Designing a nanobody against a ROK family protein

The target is a ROK family protein from Antarcticibacterium sp. 1MA-6-2, possibly just one domain of it. The site combines helical surface with neighboring loops.

Target sequence: MKINKTRPVTIGVDIGGSHVSCAALNHETYKPIPGSLFTGKVDSKASKDSILRQWSEVINKVLLKVENEEISGIGIAMPGPFNYDRGIALFKTNDKYETLYNVSIVQELPKFITLPQLPIRFLNDASSFGIGGGLQYNLGANTRIIALTLGTRFWSSFY

Our starting binder is a 122-residue nanobody: QVQLQESGGGLVQAGGSLRLSCAASGTILSLNFVGWYRQAPGKERELVAGITSRGVTIYADSVKGRFTISRDNAKNTVYLQMNSLKPEDTAVYYCAVNDPSARYYRRKSHYWGQGTQVTVSS

Folding the sequences together gives this model.
């Protein structure tokens, strides 16, 4: 049954050591939602709650931009060390994000965002580049977010 | 069963203030994102302000600096303090929480209160 099917979007998040970027993509067309890209600075040495608030500030801007769309979930390109299957941060003392050591990001981040029920998936940065390099949409510095959201396995995990 | 009860609306002159309240039963507001939305006649319902379970607040640009959202967890109540009111703030104001069972987000999958009228005269 395919008649009148809704065209959901997926939220892609790229966590860097000093910045976070977030955008929304229509995962059936693989096209970005115009004006949905937001970037923010992050103090990676801050407390757990402060880091999560800084990430969520950017994510919430995207969620607000696409509030009238159906949203299937959030995909996060997360730097290592990280347990991607369980959503647990493993950053060591004196590393960036050290205050997140042994924190379940999958359990804690929803408390800071406007759609706490959305499924969250985590991918390694290296995996997120492999697909985006072949599907350039002229988004410049945001190719990694597109690669994360355009991966076939990533999209299917939200259905 | 979630029920939300708005109160605090009314008629006020431009430049005045009102404080809206949203009290809940059947859910704990401190565990949810709670939004205040408004709908003027002939317009779509829009998010005005929201607060997450960890206290992250968001505001529409049109109300930033004039409106403040807050919560009292002991009373299971969320407030919207509205200062420096303008005639364009005239609308029915609704509080809402996300439906935790929704598979895809859509605005109509929220639980909504019945609304409270705010009228700002010039």
């Amino acid at each position: 049954m395919k008649i009148n099917k809704t065209r959901p979007v997926t939220i892609g998040v790229d966590i860097g050591g000093s910045h976070v970027s977030c955008a929304a993509l229509n995962h059936e067309t693989y096209k970005p939602i115009p004006g949905s890209l937001f970037t923010g600075k992050v103090d990676s040495k801050a407390s757990k709650d402060s880091i999560l608030r800084q990430w969520s500030e950017v994510i919430n801007k995207v969620l607000l931009k696409v509030e009238n769309e159906e949203i299937s979930g959030i995909g996060i390109a997360m730097p290592g060390p990280f347990n991607y299957d369980r959503g647990i941060a493993l950053f060591k003392t004196n590393d960036k994000y050290e205050t997140l050591y042994n924190v379940s990001i999958v359990q804690e981040l929803p408390k800071f965002i406007t759609l706490p029920q959305l499924p969250i998936r985590f991918l390694n940065d290296a995996s997120s580049f492999g697909i985006g390099g072949g599907l350039q949409y002229n988004l410049g510095a945001n190719t990694r977010i597109i690669a994360l959201t355009l991966g076939t396995r990533f999209w299917s995990s939200f259905y | 069963q979630v029920q939300l009860q708005e109160s605090g609306g009314g008629l006020v002159q431009a430049g005045g203030s009102l404080r809206l309240s949203c009290a809940a039963s059947g859910t704990i507001l401190s565990l949810n994102f709670v939004g205040w939305y408004r709908q003027a006649p002939g317009k779509e319902r829009e998010l005005v302000a929201g607060i997450t379970s960890r206290g992250v607040t968001i505001y529409a640009d049109s109300v930033k600096g004039r409106f403040t959202i807050s919560r009292d967890n002991a009373k299971n109540t969320v407030y919207l303090q509205m200062n420096s009111l303008k005639p364009e703030d005239t609308a029915v104001y609704y509080c809402a929480v996300n439906d935790p069972s929704a598979r895809y987000y859509r605005r109509k999958s929220h639980y909504w209160g019945q609304g409270t009228q705010v009228t700002v005269s010039s």

Numbering runs sequentially along each chain, without an antibody scheme. Every complex here is a computer model, and every outcome a prediction rather than a measurement. At the start, the binder's CDR2 lies against target R53 and E108 to T114, its CDR1 touches target T114, and its CDR3 reaches target E67 to S72, L115 and Q117. Mutations are always in the binder, and each mutant is compared with the running best.

1. What does G55->D do in CDR2? Result: it is predicted to be helpful, and becomes the running best. Glycine and aspartate both only graze target R53. A negative charge near that arginine may be favorable, but no salt bridge appears to account for the gain.

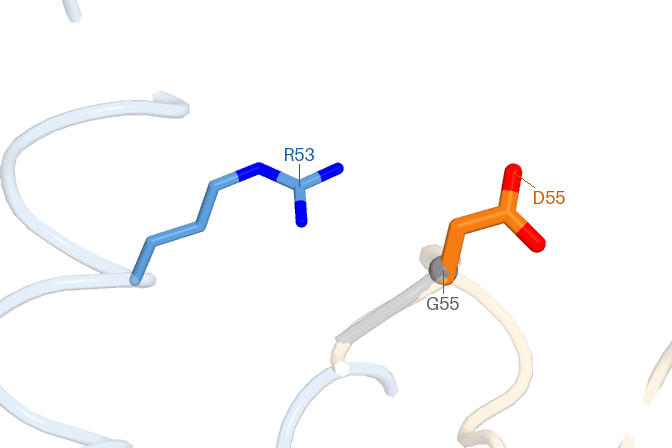
G55->D beside target R53, with the old side chain gray, the new one orange and target residues blue, as in all close-ups. Only one of the repeated predictions is pictured each time, with dashes for its possible hydrogen bonds; the description keeps to bonds found in a majority of the models.

2. What about L31->D in CDR1 with I58->V in CDR2? Result: the pair is predicted to be helpful, and both are carried forward. Position 31 makes no lasting contact either way. I58 rests on target N60 and L64, whereas V58 rests on L64 and T114, and binder F33 gains target P116. The shorter side chain may let the surfaces settle together, though we cannot divide the credit.

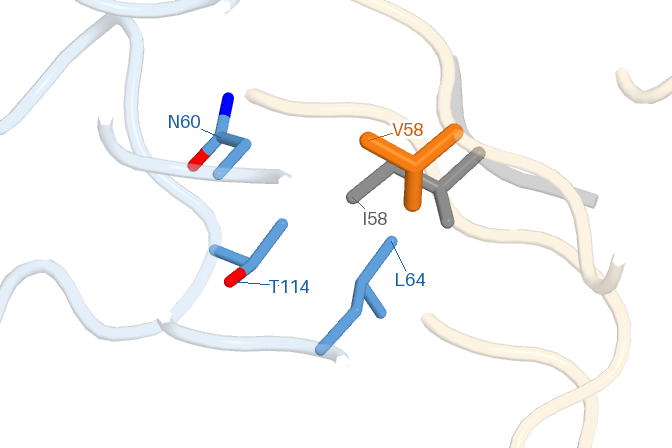
I58->V with target N60, L64 and T114.

3. How does T52->D fare in CDR2? Result: it is predicted to be very harmful. The threonine hydrogen-bonds to the backbone of target K111 and packs against F112 and I113; with aspartate, no reliable binding pose emerges. Burying a charge in this snug, partly nonpolar spot is probably costly.

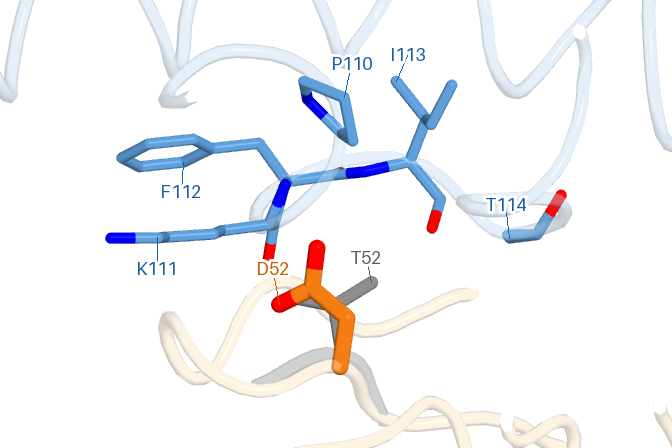
T52->D laid onto the earlier pose, with target P110 to T114.

4. Does K108->S in CDR3 matter? Result: the mutation is predicted to be harmless, with no clear gain, so the running best stands. Neither side chain holds a contact with the target, which likely explains the indifference.

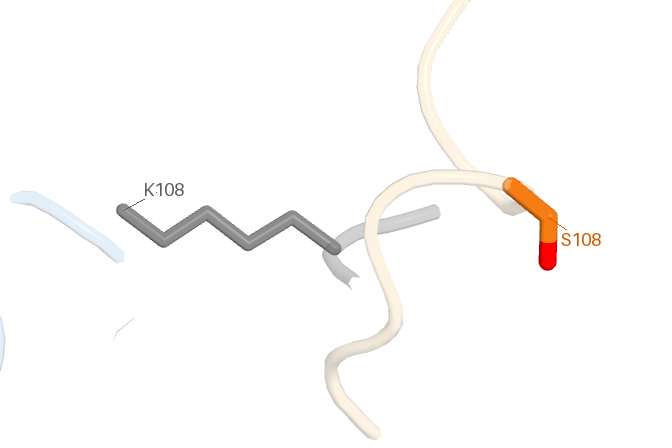
K108->S, with the old binder laid onto the new pose and no target residue near enough to draw.

5. Suppose we combine F33->Y in CDR1 with V58->I in CDR2? Result: this mutant is predicted to be harmful. Tyrosine keeps the phenylalanine's contacts with target T114 and P116, but position 58 loses target L64. Binder T52 picks up target T114, while binder R54 loses its salt bridge to target E108. Either the added hydroxyl or the added bulk could be responsible.

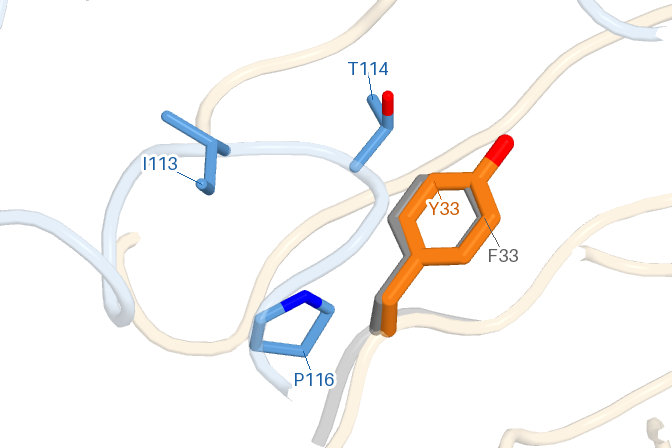
F33->Y with target I113, T114 and P116.

6. What happens with V56->I and V58->L, both in CDR2? Result: together they are predicted to be very harmful. Position 56 keeps target F112 and adds R53, while position 58 keeps target T114 but again loses L64. Each side chain grows by just one carbon, which suggests little spare room at one or both positions.

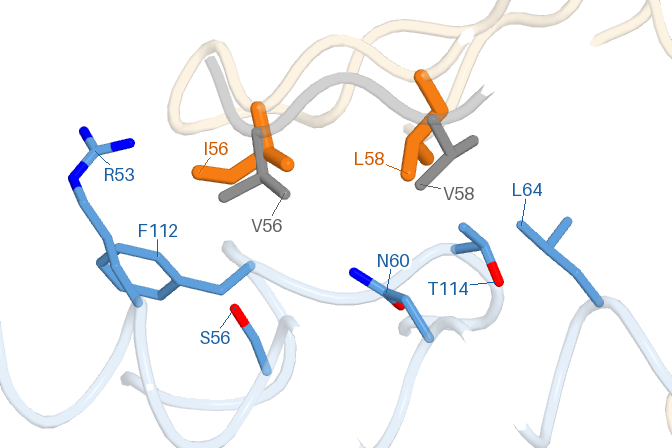
V56->I and V58->L with target R53, S56, N60, L64, F112 and T114.

7. And R107->Y in CDR3? Result: the prediction is harmless but no better, and the running best stays. The arginine's hydrogen bond to target N68 disappears, and tyrosine finds no stable partner. That bond apparently contributes little, as is common for exposed polar contacts competing with water.

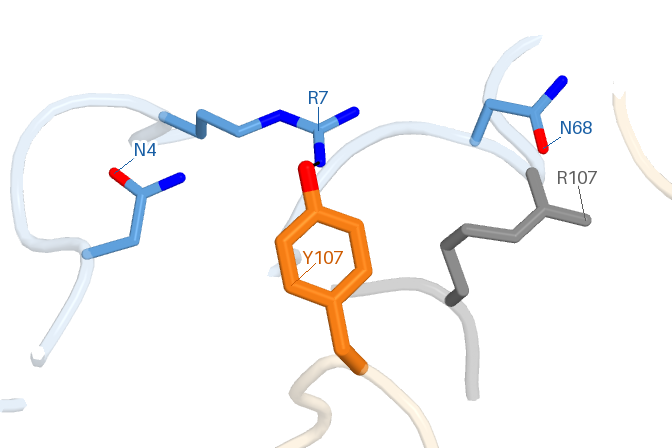
R107->Y with target N4, R7 and N68.

8. What does F33->V do in CDR1? Result: it is predicted to be harmful. Valine still meets target T114 and P116, and binder T52 gains target T114, but binder R106 slips off target E70. The ring probably covers this patch more fully than valine can, especially since aromatic rings pack well against proline.

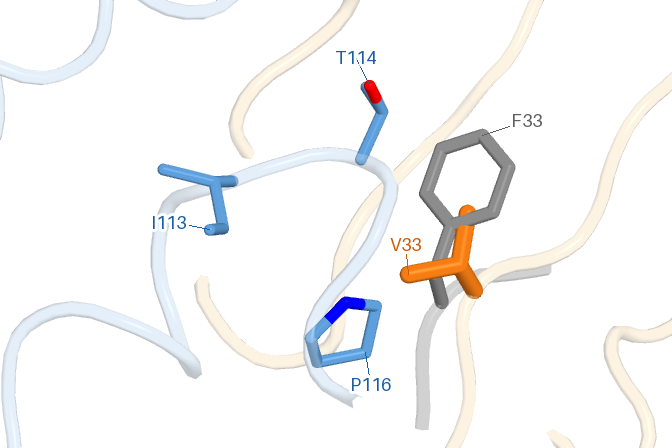
F33->V with target I113, T114 and P116.

9. How about Y105->R in CDR3? Result: this swap is predicted to be harmless, leaving the running best unchanged. The tyrosine packs against target L115 and shares a backbone hydrogen bond with I71; arginine merely brushes target E70 and I71. Framework E44 gains a hydrogen bond to target N68, which may offset the loss.

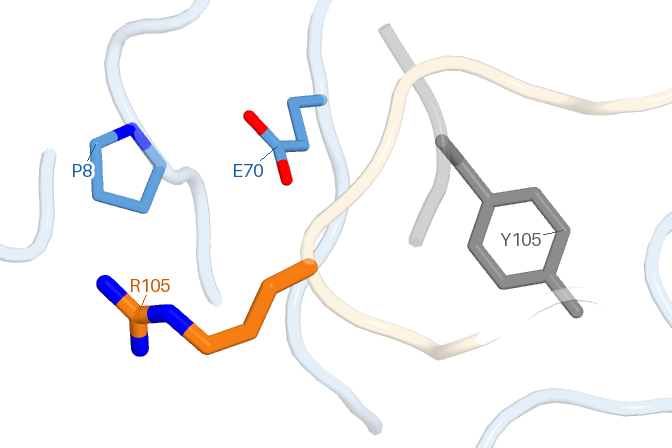
Y105->R with target P8 and E70, the old binder laid onto the new pose.

10. What if CDR3 takes N98->D, A102->T, Y105->S and R107->N together? Result: the combination is predicted to be very harmful. Beforehand, N98 lies against target P116, A102 grazes Q117, Y105 holds I71 and L115, and R107 bonds to N68. Afterwards the model cannot place the binder with confidence. Positions 105 and 107 have tolerated other replacements, so a charge beside the proline is one suspect, but nothing isolates it.

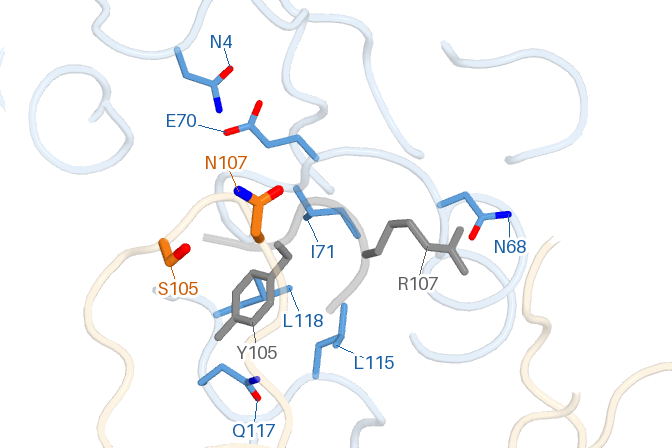
Y105->S and R107->N laid onto the earlier pose, with target N4, N68, E70, I71, L115, Q117 and L118.

11. Where does S53->D in CDR2 leave us? Result: it is predicted to be harmless, without displacing the running best. Serine hydrogen-bonds to the backbone of target K111. Aspartate bonds there through its own backbone and packs against the lysine, while binder T52 gains target T114. Keeping the link seems to be enough.

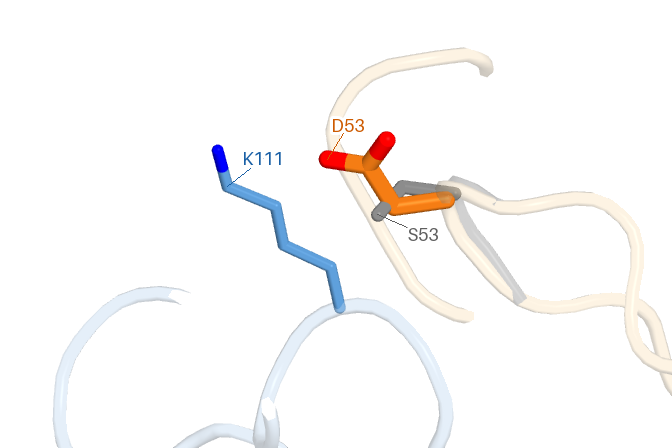
S53->D with target K111.

12. What comes of F33->V in CDR1 plus D99->Y in CDR3? Result: this mutant is predicted to be very harmful. V33 retains target T114 and P116, but Y99 loses the aspartate's light touch on target Q117, and the pose shifts. Binder T52 gains target T114, while binder Y105 and R106 let go of target I71 and E70. F33->V alone costs less, so D99->Y appears to add damage, perhaps by reshaping CDR3.

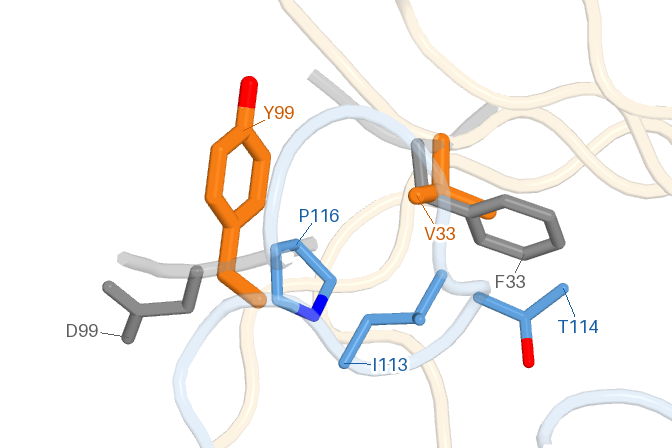
F33->V and D99->Y, with target I113, T114 and P116.

13. How do T52->R and S53->W fare in CDR2? Result: they are predicted to be very harmful. Both original residues hydrogen-bond to the backbone of target K111, and T52 also packs against F112 and I113. The mutant has no dependable pose. Two large side chains probably cannot fit so close to the target's main chain, though we cannot apportion the blame.

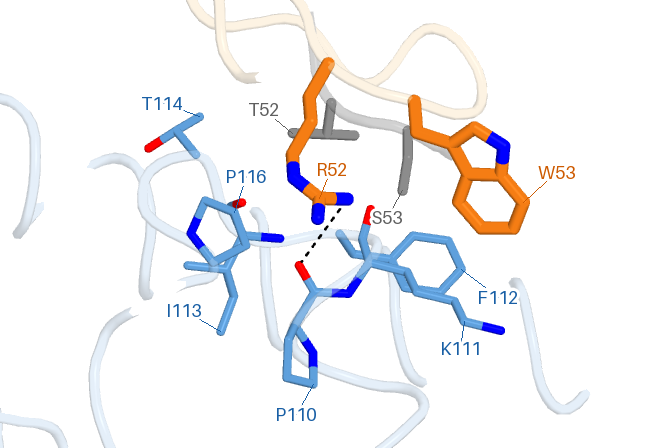
T52->R and S53->W with target P110 to T114 and P116.

14. What is the effect of R54->Q in CDR2? Result: it is predicted to be harmless, and the running best remains. Salt bridges to target D49 and E108 vanish, yet glutamine keeps the backbone hydrogen bonds to target R53 and K111 and the packing on K111 and F112. Framework E44 also gains a bond to target N68. Backbone and packing seem to matter more here than charge.

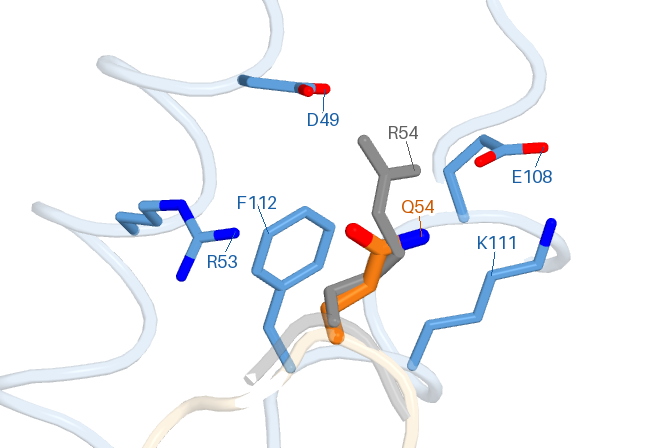
R54->Q with target D49, R53, E108, K111 and F112.

15. Suppose we pair F33->L in CDR1 with V58->Y in CDR2? Result: the pair is predicted to be very harmful. F33 covers target T114 and P116, and V58 meets L64 and T114; the mutant yields no trustworthy pose. Losing the ring at 33, crowding position 58, or both would fit the earlier mutants.

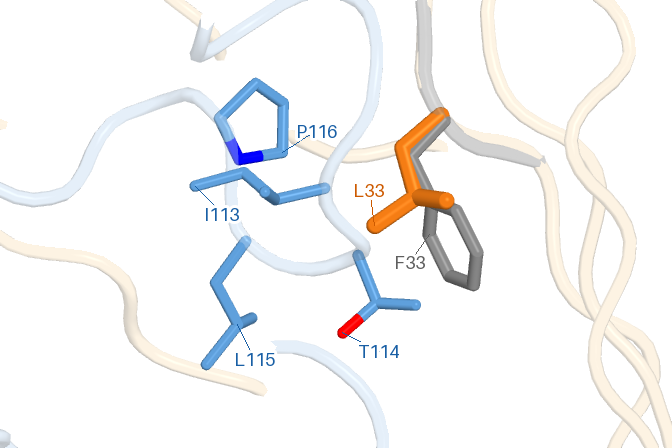
F33->L laid onto the earlier pose, with target I113 to P116.

16. What if CDR3 takes Y105->N, R107->Y, K108->S and H110->F together? Result: the combination is predicted to be helpful, and becomes the running best. Position 105 gives up target I71 and L115, position 107 gives up N68, and position 108 still makes no contact. Where H110 only skims target Q117, F110 packs against L115. Binder Y104 also gains that leucine, and binder D99 gains a backbone hydrogen bond to target Q117. Binder R106 leaves target E70, and framework E46 approaches the like-charged target E67. The mutations at 107 and 108 are neutral alone, so aromatic packing around target L115 is a plausible explanation, though no single mutation can take the credit.

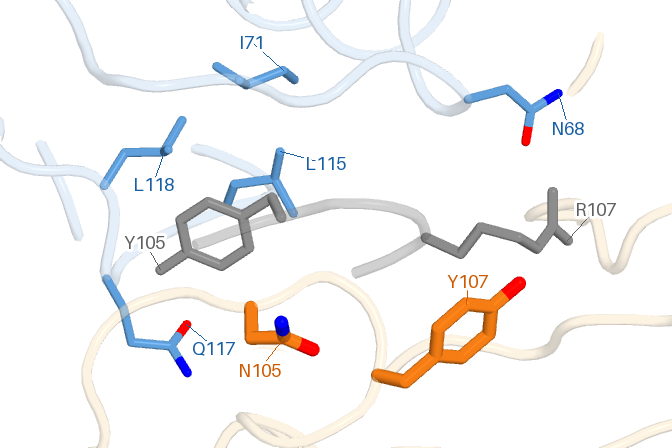
Y105->N and R107->Y with target N68, I71, L115, Q117 and L118.

17. What about S53->T in CDR2 with D99->Y, Y104->F and S109->T in CDR3? Result: this set is predicted to be very harmful. Positions 53 and 99 keep their hydrogen bonds to target K111 and Q117. However, F104 loses the tyrosine's packing on target L115, Q117 and L118, and T109 loses the serine's hydrogen bonds to Q117. Binder N98 and R106 release target Q117 and N68, although framework E44 gains a bond to N68. CDR3 seems to come loose, but the cause is not isolated.

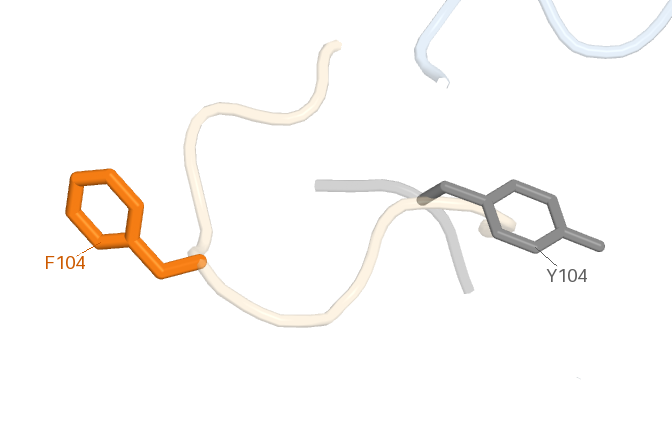
Y104->F, with the old binder laid onto the new pose and no target residue near enough to draw.

The overall best is mutant 16, carrying L31->D, G55->D, I58->V, Y105->N, R107->Y, K108->S and H110->F. It is predicted to be far better than the start, with a confidently modeled interface.

Final sequence: QVQLQESGGGLVQAGGSLRLSCAASGTILSDNFVGWYRQAPGKERELVAGITSRDVTVYADSVKGRFTISRDNAKNTVYLQMNSLKPEDTAVYYCAVNDPSARYNRYSSFYWGQGTQVTVSS

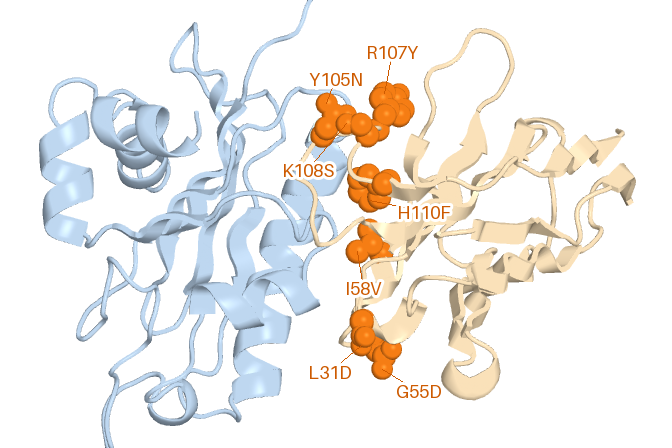
The whole final complex, with the target pale blue, the binder pale orange and side chains that differ from the start as orange spheres.

So what does this target want? The predictions favor a binder that follows the target's stretch from K111 to L118. In CDR2, that means small, uncharged T52 and a modest polar residue at 53 against the backbone of target K111. Position 54 supplies backbone bonds and packing, with arginine or glutamine. Aspartate is favored over glycine at 55, and compact valines at 56 and 58. In CDR1, phenylalanine at 33 covers target T114 and P116. In CDR3, the favored arrangement puts aromatic Y104 and F110 on target L115, with N98, D99 and S109 holding Q117.

The predictions argue against aspartate at 52 and valine at 33 and, on evidence from combined mutations, against bulk at 52, 53, 56 or 58 and tyrosine at 99. Positions 105, 107 and 108 are more forgiving. Close fit and backbone hydrogen bonds appear to count for more than exposed salt bridges.